Predicted effects of mutations in a nanobody against a Bartonella TusA family protein

The target is a sulfurtransferase TusA family protein from an unclassified Bartonella: MAGFLKPIIYDLRGLKCPMPILKTARRLKNLASGDRLTILSDDPLAEQDFKDLCCKYHLKFDYHHRTGHIAFTIIVT

The starting binder is a nanobody of 115 residues: QVQLQESGGGLVQPGGSLRLSCAASGSSSDFLLMGWYRQPPGKQREWVATISYREREHYADSVKGRFAISRDNAKNTVYLQMNDLKPEDTAVYYCNAFTLSGESWGQGTQVTVSS

The two are predicted to dock like this:
Amino acid sequence: MAGFLKPIIYDLRGLKCPMPILKTARRLKNLASGDRLTILSDDPLAEQDFKDLCCKYHLKFDYHHRTGHIAFTIIVT
Amino acid sequence: QVQLQESGGGLVQPGGSLRLSCAASGSSSDFLLMGWYRQPPGKQREWVATISYREREHYADSVKGRFAISRDNAKNTVYLQMNDLKPEDTAVYYCNAFTLSGESWGQGTQVTVSS
Repeated sequence: MAGFLKPIIYDLRGLKCPMPILKTARRLKNLASGDRLTILSDDPLAEQDFKDLCCKYHLKFDYHHRTGHIAFTIIVT
Repeated sequence: QVQLQESGGGLVQPGGSLRLSCAASGSSSDFLLMGWYRQPPGKQREWVATISYREREHYADSVKGRFAISRDNAKNTVYLQMNDLKPEDTAVYYCNAFTLSGESWGQGTQVTVSS
């Protein structure tokens, strides 16, 4: 049985840098280890900021490009 | 606890320049993002500029081309070079730092631009 925790969706489309990364960092503080946060962002600069955040804090992540935005999933550790 | 101390504010004429400094001290200074906010008289605090630990810079539209943010990793200090200052830049300027565990604020430094 492959059961994944349902991700919390955080829709940050319409926001420009640095707001997507700032709001993501603030949201992560309120999550428990093992929670999944999926951020939606349509700012082309945000993808690298999310990757940098995950690299700095050794967080696992995945992402998918969709029409007009990115869906970036972070696993809280 | 992490402490942020701003310095470099003052009174300056329109068209002048100031350089603000924000020194971080305390147990850990492993910040994801550092930046500057300002609170003009009678207004809400507004974002000014941010620099990431990878030194990516972002600026509010109202200050692009006039302000420059930088970081000295050896001194754990962030700077805001403010050029071509205008009366509307008058505010208390606050340093801000983000880590995954928390957000820290300085106590502020006053910048007054007056003819």

The site is mostly helical. One stretch of the target presents Ile21, Leu22, Ala25 and Arg26, another presents Asp52, Leu53, Lys56 and Tyr57, and a loop adds Cys17 and Pro18. Residues are numbered sequentially along each chain, without an antibody numbering scheme. All structures and binding outcomes here are computer predictions, not measurements.

Is the E103D variant predicted to bind the target more tightly than the starting design does? No, about as tightly. Glu103 in the binder's CDR3 forms a salt bridge with target Arg26, and the shorter Asp103 still makes it. Some contacts shift elsewhere, but either acid seems to serve, and Glu103 stays.

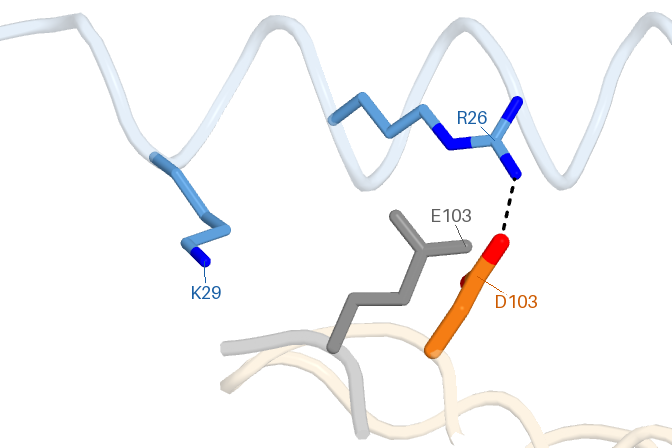
E103D is shown with the old side chain in gray, the new one in orange, and target Arg26 and Lys29 in blue. Dashes in these pictures mark polar contacts in a single prediction; some don't hold up in repeat predictions, and the text doesn't count them.

Would Y53K tighten or loosen the modelled grip on the target? Loosen it, by a lot. Tyr53 in CDR2 lies against target Asp52 and Lys56 and hydrogen bonds to the Asp52 backbone. The lysine variant cannot be placed reliably on the target, so there are no new contacts to compare. Losing the ring while bringing a positive charge near Lys56 is a plausible cause, and the mutation is dropped.

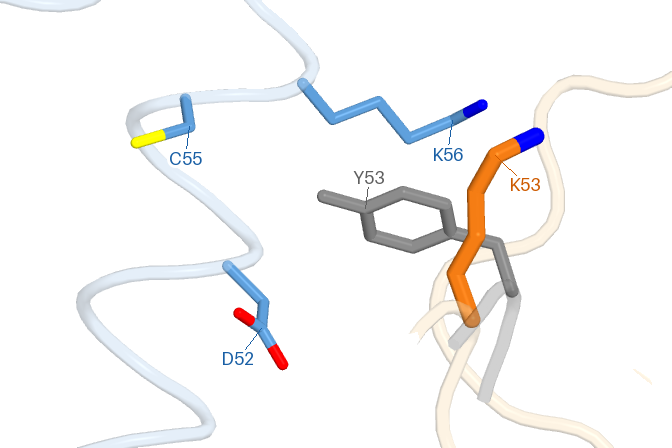
Y53K is shown with target Asp52, Cys55 and Lys56.

Gain, loss or no change in predicted binding from Y53F? No real change. Phe53 lacks the hydroxyl and loses the hydrogen bond to the backbone of target Asp52, yet it still rests on Asp52 and Lys56. This suggests that the ring contributes more than the hydrogen bond does. The binder keeps Tyr53.

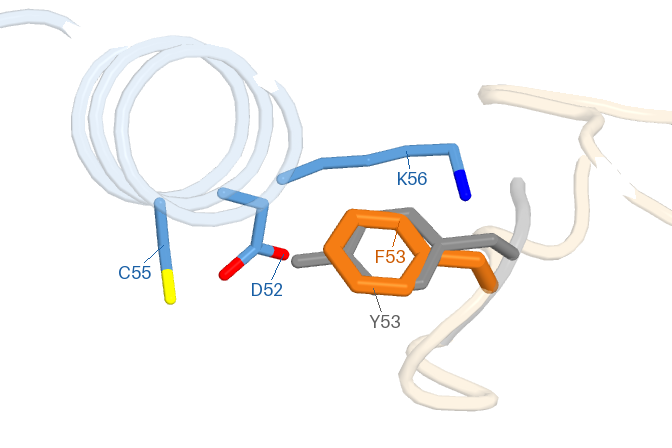
Y53F is shown with target Asp52, Cys55 and Lys56.

Which word fits the D30Q variant's computed binding, stronger or weaker? Neither; it is about equal. Asp30 in CDR1 forms a salt bridge with target Lys56, whereas the neutral Gln30 only grazes that lysine. The bridge appears to add little, as is common for charge pairs open to water. Asp30 remains.

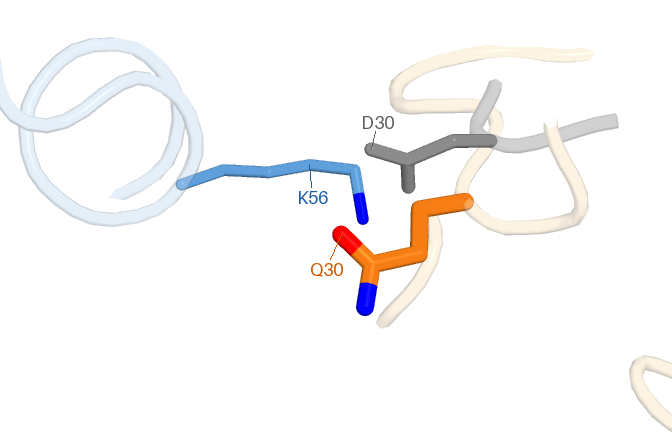
D30Q is shown with target Lys56.

Is the T99D variant expected to bind more tightly than the starting design? Yes, more tightly. Thr99 in CDR3 hardly reaches target Tyr57, while Asp99 sits against it. Elsewhere, binder Leu100 gains target Ala25, binder His58 shifts from target Pro18 to Leu45, and binder Asp30 trades its salt bridge with target Lys56 for a backbone hydrogen bond. A closer fit around Tyr57 may explain the gain, and an acid may also suit the neighborhood of Lys56. T99D is carried forward in the best design so far.

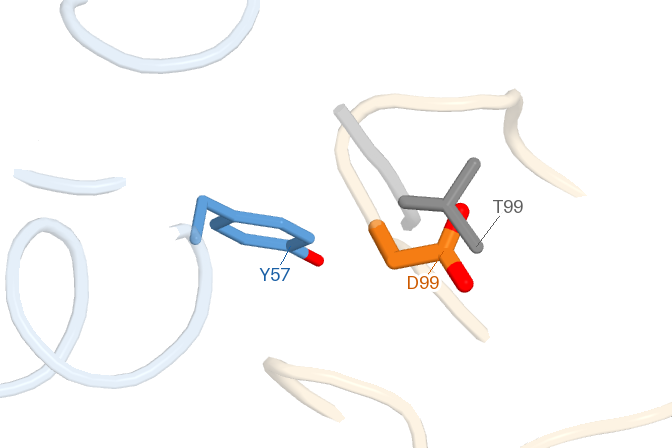
T99D is shown with target Tyr57.

Would F98R tighten or loosen the predicted grip? Loosen it. Phe98 in CDR3 covers target Leu22, Ala25 and Arg26, whereas Arg98 brings its positive charge close to that of Arg26. Repulsion in place of nonpolar packing is the likely cost, and the mutation is not kept.

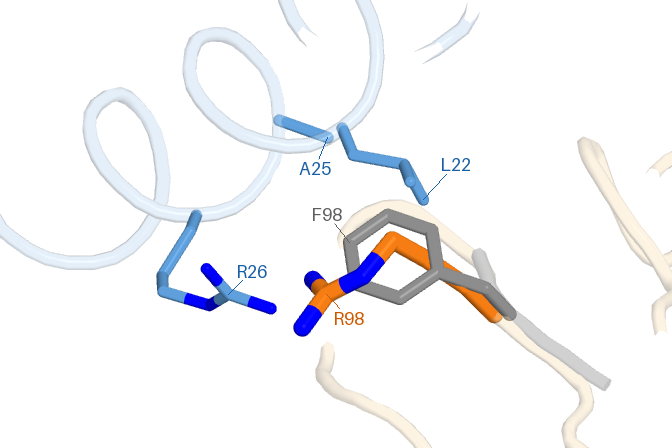
F98R is shown with target Leu22, Ala25 and Arg26.

Does L32V bring a gain, a loss or no change in modelled binding? A loss. Leu32 in CDR1 nestles against target Leu53, Lys56 and Tyr57. Val32 touches the same residues, so the contacts alone do not explain the result. The shorter side chain may fill the space less snugly, and Leu32 stays.

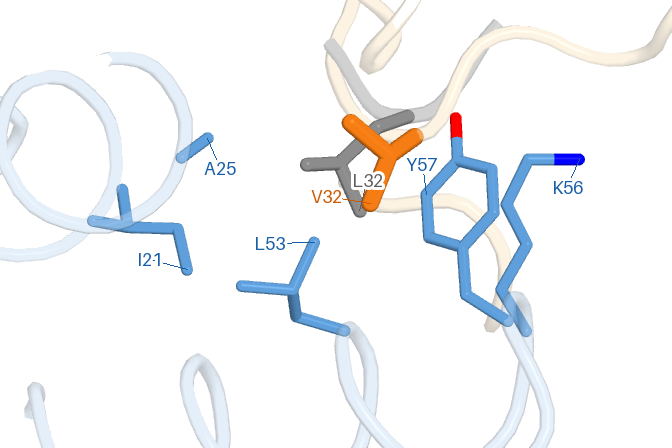
L32V is shown with target Ile21, Ala25, Leu53, Lys56 and Tyr57.

Is the Y53R variant's predicted binding stronger or weaker? Weaker. Arg53 still lies against target Lys56 but gives up the tyrosine's packing and hydrogen bond with target Asp52. New salt bridges, from binder Arg54 to target Asp52 and from binder Asp99 to target Lys56, do not make up the difference. As with lysine, a flexible positive side chain seems a poor substitute for a ring here, so Tyr53 is retained.

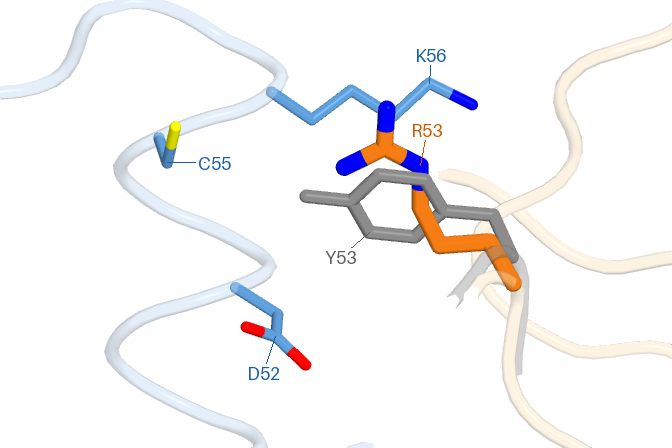
Y53R is shown with target Asp52, Cys55 and Lys56.

Is the L32E variant computed to bind more tightly than the best design so far? No, far less tightly. Where Leu32 meets target Leu53, Lys56 and Tyr57, the glutamate variant yields no trustworthy bound structure to inspect. Stripping water from a carboxylate to set it on this largely nonpolar patch is probably costly, even with a lysine nearby. The binder keeps Leu32.

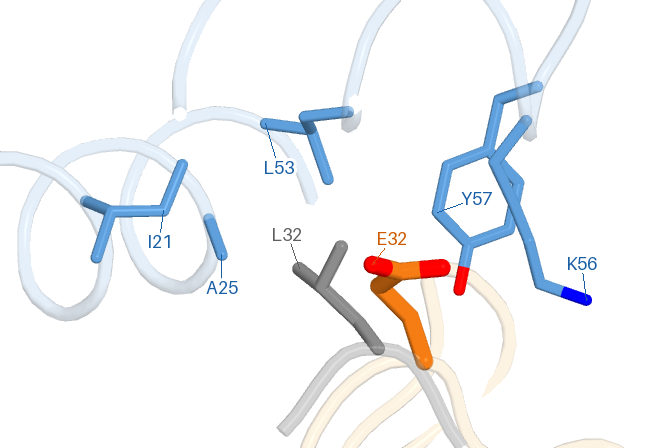
L32E is shown with target Ile21, Ala25, Leu53, Lys56 and Tyr57.

Would D99F be expected to tighten or loosen the hold on the target? Loosen it. Despite its size, Phe99 only brushes target Tyr57, which Asp99 packs against. Binder Leu100 loses target Ala25, and binder Asp30 regains its salt bridge with target Lys56, reversing some of the changes that came with T99D. Aspartate may seat CDR3 in a way that neither threonine nor phenylalanine does, and it stays.

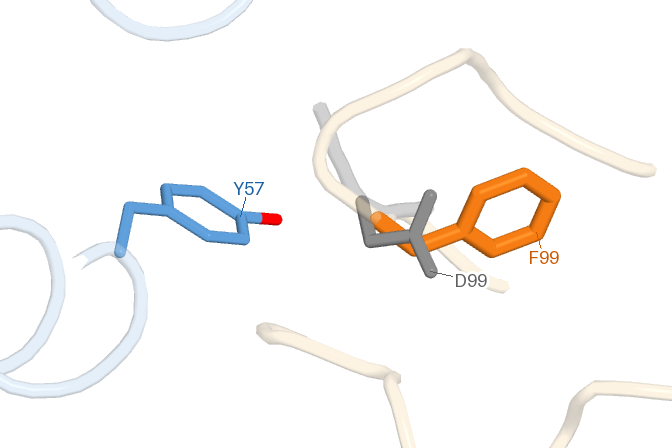
D99F is shown with target Tyr57.

Gain, loss or no change in computed affinity from L100K? A loss. Leu100 in CDR3 touches target Ala25 and Tyr57, and its backbone hydrogen bonds to Tyr57. Lys100 preserves the interactions with Tyr57 but loses Ala25, and some other contacts rearrange. The spot by Ala25 probably suits a branched nonpolar side chain better than a charged one, so Leu100 remains.

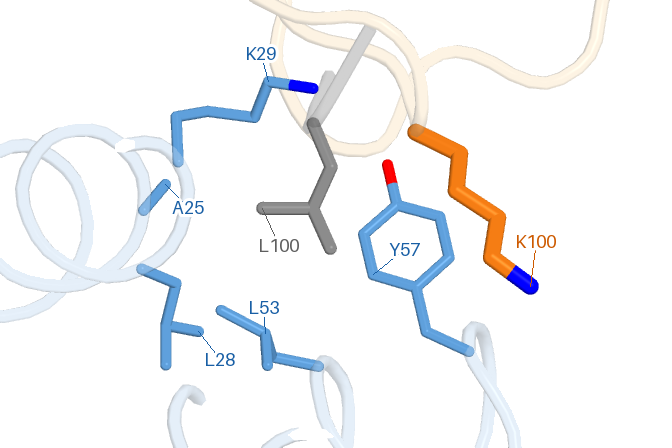
L100K is shown with target Ala25, Leu28, Lys29, Leu53 and Tyr57.

Which word describes the H58Y variant's modelled binding, stronger or weaker? Stronger. His58 in CDR2 touches target Cys17 and Leu45. Tyr58 lies against target Cys17 and Pro18 and hydrogen bonds to target Asp49, while binder Phe98 picks up target Lys29. Tyrosine seems to suit this spot because its ring can rest on the loop while its hydroxyl reaches the acid. H58Y joins T99D in the best design so far.

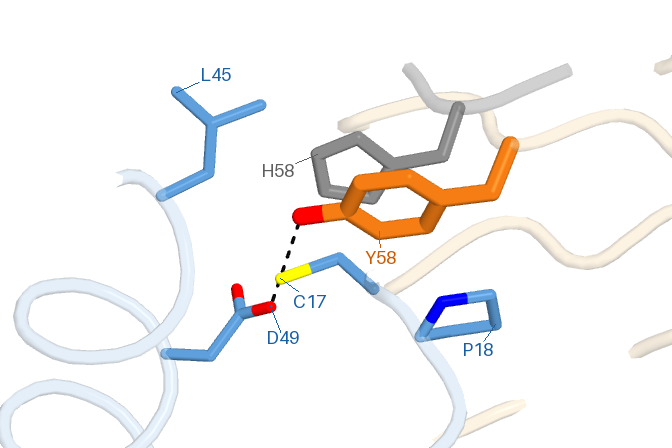
H58Y is shown with target Cys17, Pro18, Leu45 and Asp49.

Is the Y58M variant predicted to bind more tightly than the best design so far? No, less tightly. Met58 keeps the contacts with target Cys17 and Pro18 but loses the hydrogen bond to target Asp49. Binder Thr50 also parts from Pro18, and binder Arg56 loses its salt bridge with target Asp52. The result supports a role for the tyrosine hydroxyl, though the missing ring and these neighboring losses may share the blame. Tyr58 is kept.

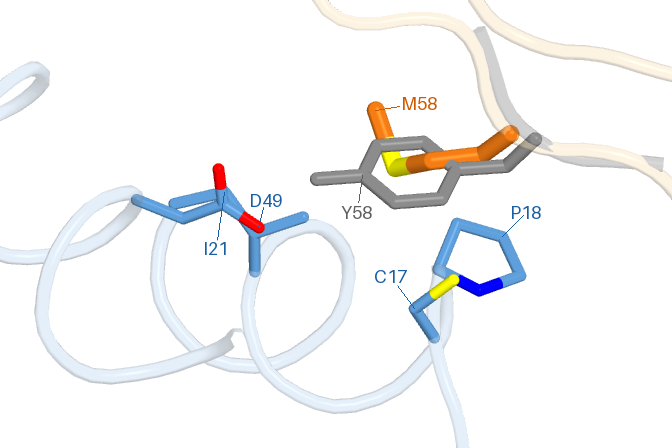
Y58M is shown with target Cys17, Pro18, Ile21 and Asp49.

Would F98L tighten or loosen the computed grip? Tighten it. In the best design so far, Phe98 touches target Ala25, Arg26 and Lys29. Leu98 meets target Leu22, Ala25 and Arg26 instead, and binder Leu100 now reaches target Leu28. A smaller side chain that is still nonpolar may let CDR3 settle more closely on this helix. F98L is carried forward with T99D and H58Y.

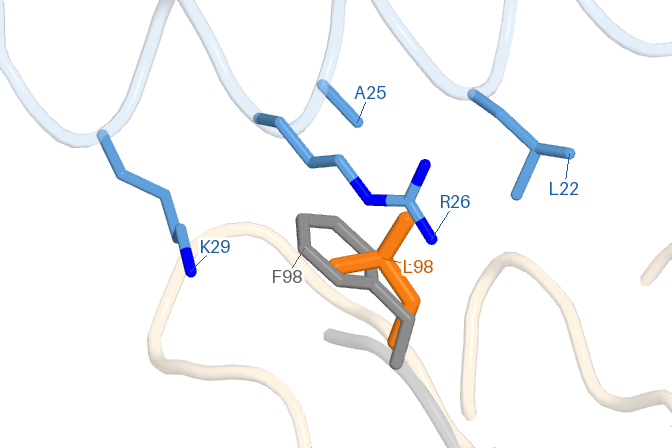
F98L is shown with target Leu22, Ala25, Arg26 and Lys29.

Does D30S give a gain, a loss or no change in predicted binding? No appreciable change. Binder Asp30 makes a backbone hydrogen bond to target Lys56, and Ser30 keeps it while also bonding to that lysine through its side chain. Together with D30Q, this suggests that the position does not need a negative charge. Asp30 stays.

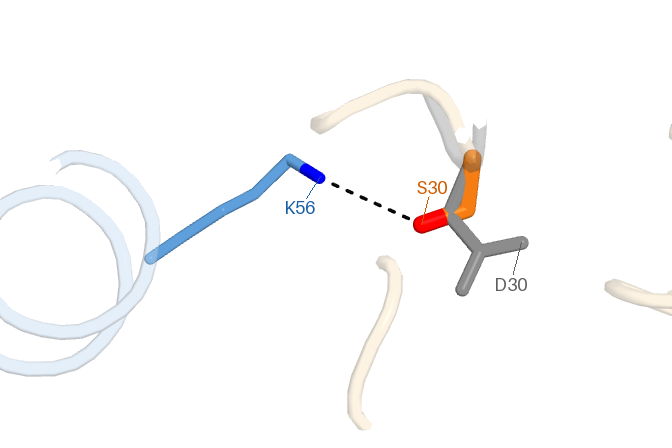
D30S is shown with target Lys56.

Is the Y53H variant's expected binding stronger or weaker? Neither; it is about the same. His53 loses the tyrosine's hydrogen bond to the backbone of target Asp52 but still lies against target Asp52 and Lys56. As with phenylalanine, a flat ring appears to be enough, and histidine, unlike lysine or arginine, is usually uncharged at neutral pH. Tyr53 is retained.

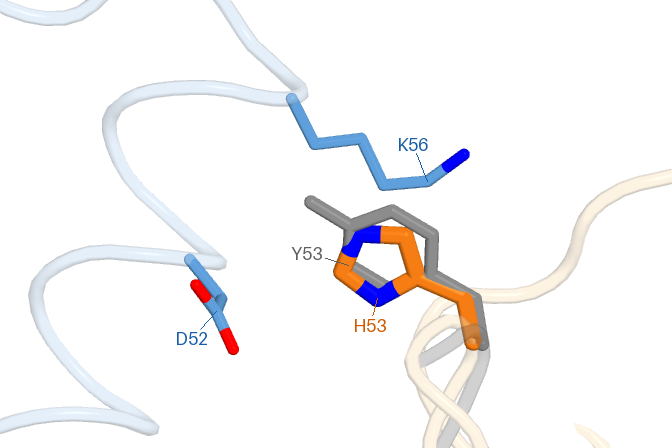
Y53H is shown with target Asp52 and Lys56.

The best design overall carries H58Y, F98L and T99D. It is predicted to bind far better than the starting design, and its interface is modelled with confidence. Its sequence is: QVQLQESGGGLVQPGGSLRLSCAASGSSSDFLLMGWYRQPPGKQREWVATISYREREYYADSVKGRFAISRDNAKNTVYLQMNDLKPEDTAVYYCNALDLSGESWGQGTQVTVSS

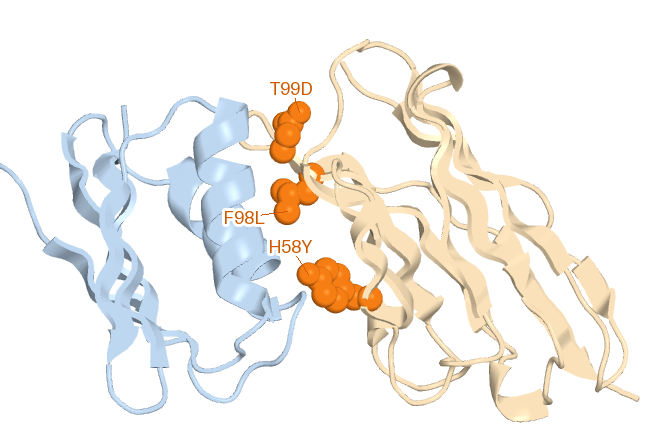
The whole final complex is shown with the target in pale blue, the binder in pale orange, and the side chains changed by H58Y, F98L and T99D as orange spheres.

Against this target, the predictions favor leucines at binder positions 32, 98 and 100, which together cover the largely nonpolar surface of target Leu22, Ala25, Leu28, Leu53 and Tyr57. Fit seems to matter more than bulk, since leucine does better than the smaller valine at 32 and the larger phenylalanine at 98. They also favor aspartate at binder position 99 against target Tyr57, tyrosine at binder position 58 to span target Cys17, Pro18 and Asp49, and an aromatic ring at binder position 53 over target Asp52 and Lys56.

Binder position 30 tolerates the polar side chains tried, and position 103 pairs with target Arg26 through either acid. The changes the predictions advise against in the binder are, above all, glutamate at 32 and lysine at 53, followed by arginine at 53 or 98, lysine at 100, valine at 32, phenylalanine at 99 and methionine in place of Tyr58.